Interviewer: What surface does this minibinder cover on its target, a bacterial kinase or one domain of it?

Designer: It covers an exposed strand edge, the hydrophobic and charged side chains beside it, and a nearby loop bearing a tryptophan. Every structure and binding effect here is computed, not measured.

Interviewer: The target sequence is: MKIKRDLGHLEGHWLVGVYELEDGRCICVDRGTSNGETMTAWWKDSDEPEFEVKEILEPCSFDDDGEPLQYDLIGFEEVY

The 65-residue starting binder is: GPRYEILALHVYKEDGKVIVKLDDGSVVPVEVEGNRLYFPEYNISARVNVEELKYQTLYFRVKVN

Backbone model:
Amino acid sequence: MKIKRDLGHLEGHWLVGVYELEDGRCICVDRGTSNGETMTAWWKDSDEPEFEVKEILEPCSFDDDGEPLQYDLIGFEEVY
Amino acid sequence: GPRYEILALHVYKEDGKVIVKLDDGSVVPVEVEGNRLYFPEYNISARVNVEELKYQTLYFRVKVN
Repeated sequence: MKIKRDLGHLEGHWLVGVYELEDGRCICVDRGTSNGETMTAWWKDSDEPEFEVKEILEPCSFDDDGEPLQYDLIGFEEVY
Repeated sequence: GPRYEILALHVYKEDGKVIVKLDDGSVVPVEVEGNRLYFPEYNISARVNVEELKYQTLYFRVKVN
């Protein structure tokens, strides 16, 4: 699921990120539930059940040896 | 061998001040110089558009002991 736009955090819940996806849906992702690999997510304004996701990161800067230094969040992958 | 983790720094503004937190909610000291944020505890920095900053997460590869 590819991110189109970062919408910030859910009001009052600074660990909950809100993202508009390229398919037009909005996902909420609660980083406070992270186990270092996956975290809980849900569709904004939906009564569908919560699910688990992992972040898809892409290197965006590199050190002098060419190793990744910084990353962009580019999407989420649902984990079953 | 050395172990690496990805550090997530959650950056936002509160009352015109840049605030930075980890996933556990702990506050990270930050120094702001123009459009560059410095994080002395990790010896890293990033370019951020501070004037237009609403909420941004920075992801860094860091060594862990």

How do they meet?

Designer: Binder Tyr59 and Arg61 form backbone hydrogen bonds with target Tyr71 and Leu69, pairing two strands. Binder Ile6 lies alongside, while His10, Lys21 and Tyr55 meet the target's loop around His9 and Trp14.

Interviewer: Each step alters the running best, initially this binder. What does Y55F do?

Designer: It is predicted to leave binding about the same. The binder's loop residue still rests against target Gly8 and His9, so its hydroxyl seems dispensable.

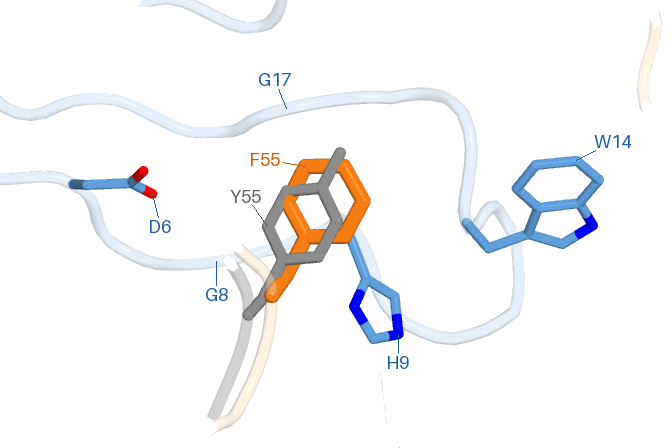
Y55F near target Gly8, His9 and Trp14, with the old side chain gray, the new one orange and target residues blue. Only one of the repeated predictions is pictured each time, with dashes for its possible hydrogen bonds; some don't hold up in repeat predictions, and the text doesn't count them.

Interviewer: And L22W?

Designer: That is expected to hurt. Leu22, in a binder loop, only grazes target Trp14 and Leu15. The variant cannot be placed reliably, so crowding by the larger ring is only a guess.

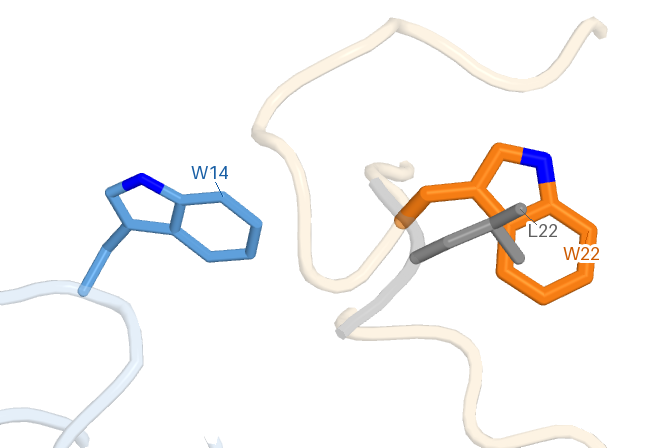
L22W beside target Trp14.

Interviewer: What about I6R, L22F and Y59R together?

Designer: They are predicted to impair binding greatly, leaving the pose uncertain. Binder Ile6 and Tyr59 both lie against target Leu57 and Tyr71, and Tyr59 also touches Leu73 and hydrogen-bonds to Arg31 and Glu55. Two charges probably suit that largely hydrophobic patch poorly, though no single change can be blamed.

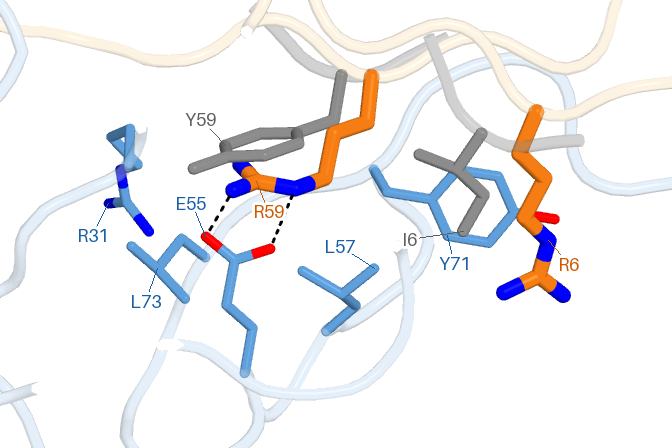
Y59R and I6R with target Arg31, Glu55, Leu57, Tyr71 and Leu73.

Interviewer: How does R61W fare?

Designer: It is predicted to bind much worse, with no dependable pose. Binder Arg61 lies against target Pro68 while its backbone pairs with Leu69. A bulky ring may fit there less readily than a flexible chain.

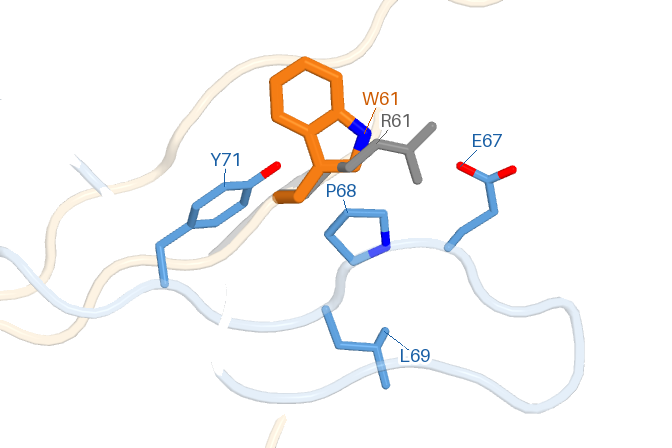
R61W with target Glu67, Pro68, Leu69 and Tyr71.

Interviewer: What happens with Y55N?

Designer: No real difference is expected. Asparagine keeps the contacts with target Gly8 and His9, suggesting that this design gains little from a ring there.

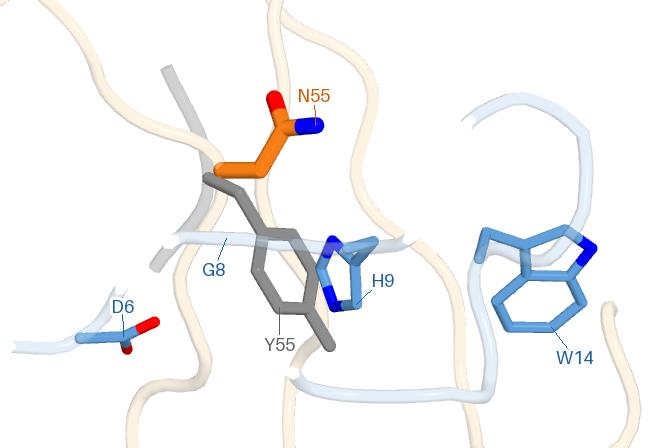
Y55N near target Gly8, His9 and Trp14.

Interviewer: And A8P?

Designer: Predicted binding is essentially unchanged. Neither residue, in the binder's first strand, touches the target steadily, although binder Arg61 gains packing on target Leu69. The starting design remains the running best.

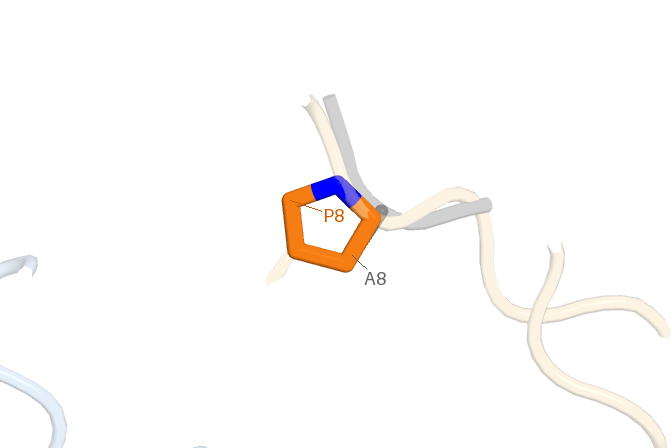
A8P, with no target residue close enough to draw.

Interviewer: What comes of I6M, D23L and R61M?

Designer: The combination is expected to hurt, and its placement is unclear. It replaces the branched side chain on target Leu57 and Tyr71, a loop acid skimming target Leu15 and Arg31, and the positive charge by target Pro68. Any of these could matter.

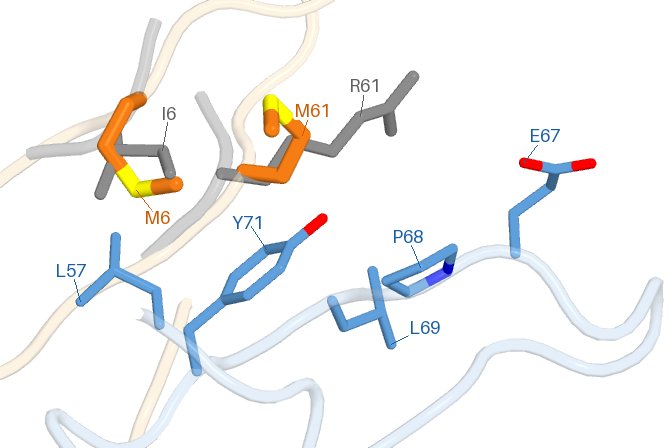
R61M and I6M with target Leu57, Glu67, Pro68, Leu69 and Tyr71.

Interviewer: How about I6T alone?

Designer: That is predicted to impair binding severely, and no trustworthy pose emerges. Threonine is branched like isoleucine but smaller and polar, so target Leu57 and Tyr71 probably need fuller hydrophobic cover.

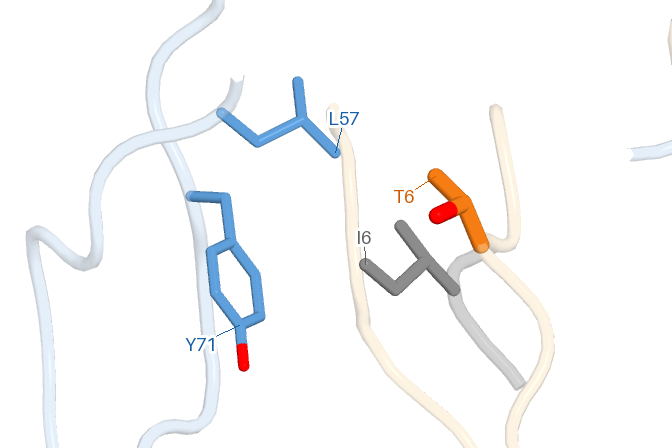
I6T with target Leu57 and Tyr71.

Interviewer: What does H10N do?

Designer: It is predicted to improve binding and becomes the running best. In the binder's first strand, histidine lies against target Trp14 and Arg31, whereas asparagine hydrogen-bonds to Arg31. Salt bridges also appear from binder Asp23 to target Arg31 and from binder Arg61 to target Glu67. The smaller residue may let these charges settle together.

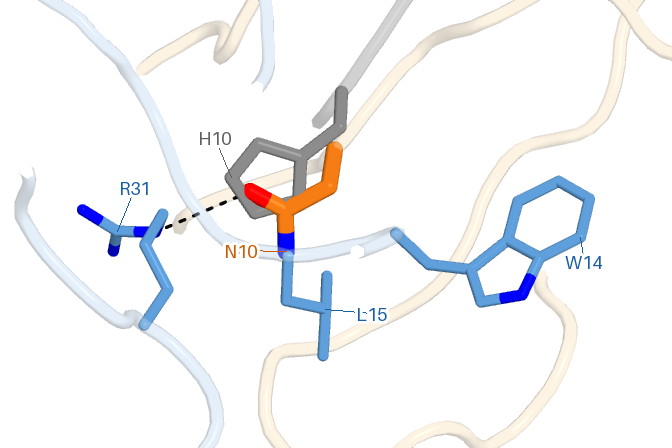
H10N with target Trp14, Leu15 and Arg31.

Interviewer: And T57I, Y59F and R61L on that design?

Designer: This variant is predicted to bind far worse, without a reliable pose. All three changes strip polar groups from the binder's pairing strand. Thr57 only brushes target Arg31, but Tyr59 hydrogen-bonds to target Arg31 and Glu55, and Arg61 bridges to target Glu67. Those side-chain bonds become impossible, which plausibly contributes.

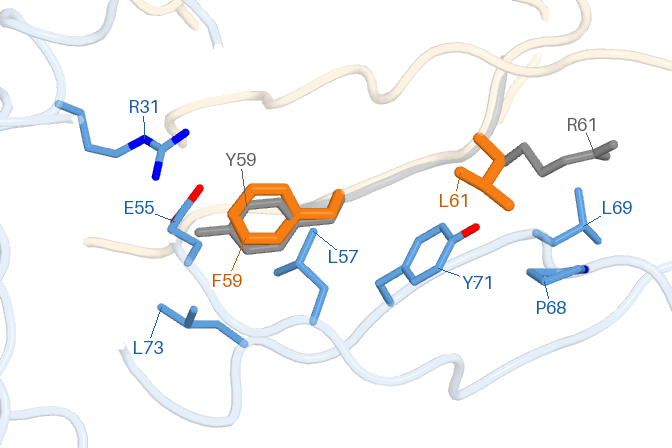
Y59F and R61L, laid onto the earlier design's pose, with target Arg31, Glu55, Glu67 and Tyr71.

Interviewer: What about T57S?

Designer: It is expected to hurt. Both residues just graze target Arg31, while binder Arg61 trades packing on target Tyr71 for a hydrogen bond to the Pro68 backbone. These contacts hardly explain the loss; perhaps threonine's branching steadies the strand.

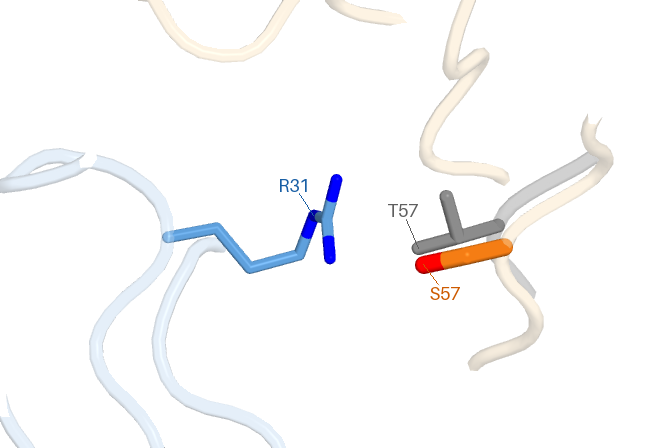
T57S beside target Arg31.

Interviewer: How does F60M turn out?

Designer: It is predicted to improve binding greatly, giving a new running best. Methionine lies on target Gln70, as phenylalanine does, but its neighbors adjust. Binder Arg61 gains a salt bridge to target Asp63 and a hydrogen bond to the Pro68 backbone, losing its packing on Tyr71. Binder Tyr55 leaves target Gly8 and gains Trp14. A flexible side chain may let the paired strands seat better.

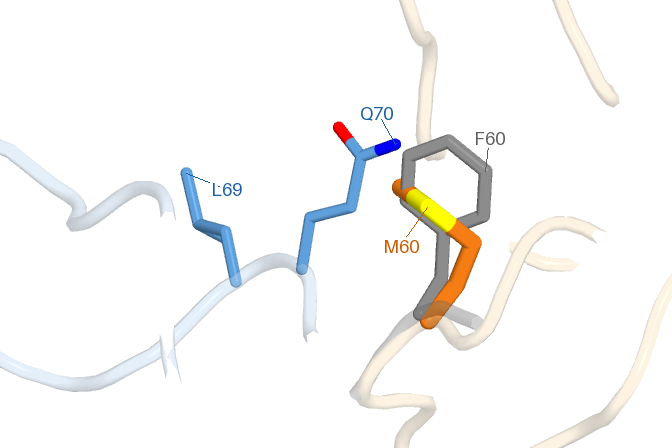
F60M with target Leu69 and Gln70.

Interviewer: What follows from L22K, Y55F and Y59W?

Designer: Together they are expected to help, and all three carry forward. Binder Trp59 keeps tyrosine's packing, strand pairing and hydrogen bond to target Glu55, though not the bond to Arg31. Binder Phe55 touches target His9 and Leu15 as well as Trp14, while position 22 has no steady contact before or after. Binder Tyr12 loses target Trp14, and Arg61 loses target Asp63. Broader aromatic packing may outweigh those losses, but the credit cannot be divided.

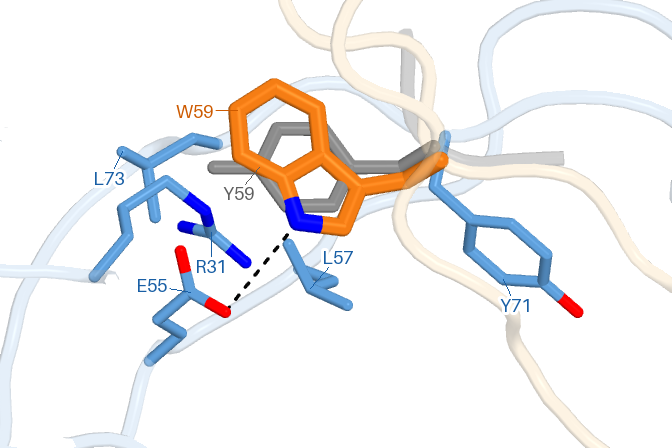
Y59W with target Arg31, Glu55, Leu57, Tyr71 and Leu73.

Interviewer: And F55L?

Designer: That is predicted to impair binding sharply. Leucine keeps target His9 and Trp14 but loses Leu15, and the return of the two contacts lost in the previous step does not compensate. The ring's reach seems to matter in this setting, although the starting design tolerates asparagine.

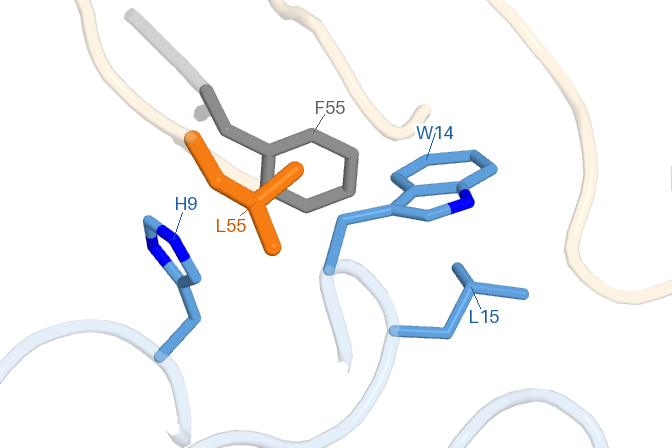
F55L with target His9, Trp14 and Leu15.

Interviewer: What about N10H, F55Y and W59Y?

Designer: Restoring those original residues is expected to hurt badly. Binder His10 presses on target Trp14 and Arg31, where Asn10 by now only skims Leu15 and Arg31. Binder Tyr55 sits on target Gly8 and His9, losing Trp14 and Leu15. Binder Tyr59 still hydrogen-bonds to target Glu55 but packs less against it, and Asp23 loses target Ser34. The result fits the earlier gains without isolating a cause.

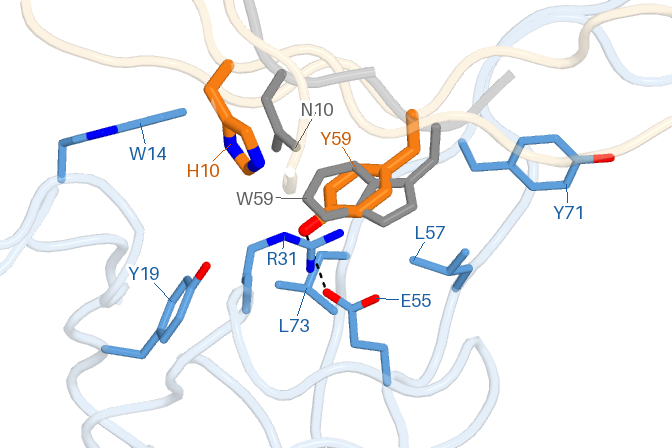
W59Y and N10H with target Trp14, Arg31, Glu55 and Tyr71.

Interviewer: And A8K, N10H and V27I?

Designer: That design is predicted to bind much worse. Binder Lys8 forms a salt bridge with target Glu55, where alanine only brushes Arg31, and loop position 27 still makes no steady contact. Binder His10 and Phe55 now lean on target Arg31, which loses its bridge to binder Asp23, while Phe55 loses target His9. Disturbance around that arginine may cost more than the new bridge provides.

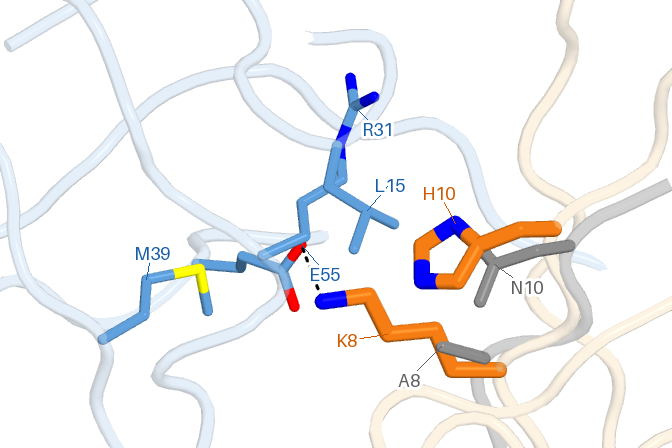
A8K and N10H with target Leu15, Arg31 and Glu55.

Interviewer: Which design comes out best overall?

Designer: The one carrying H10N, L22K, Y55F, Y59W and F60M, which is predicted to bind far better than the start, with a confidently modelled interface. Its sequence is: GPRYEILALNVYKEDGKVIVKKDDGSVVPVEVEGNRLYFPEYNISARVNVEELKFQTLWMRVKVN

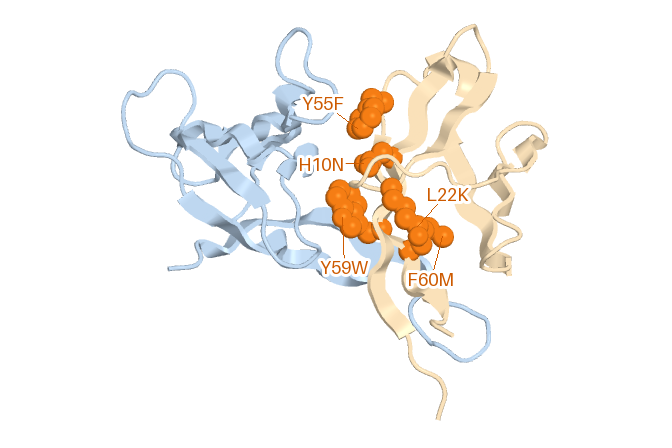
The final complex, with the target pale blue, the binder pale orange and side chains that differ from the start as orange spheres.

Interviewer: What does this target want from a binder?

Designer: The predictions favor a strand pairing with target Leu69 and Tyr71. On it, they favor an aromatic hydrogen-bond donor at binder position 59 for target Glu55 and the hydrophobic patch, flexible methionine at 60 over target Gln70, and arginine at 61 for target Glu67. Binder Ile6 covers target Leu57 and Tyr71, and Phe55 spans target His9, Trp14 and Leu15. Near target Arg31, small polar Asn10 and acidic Asp23 appear suitable.

They disfavor a polar residue at binder position 6, tryptophan at 22 or 61, serine at 57, histidine at 10 and, in the best design, leucine at 55. Stripping several polar groups from the pairing strand at once is also expected to hurt.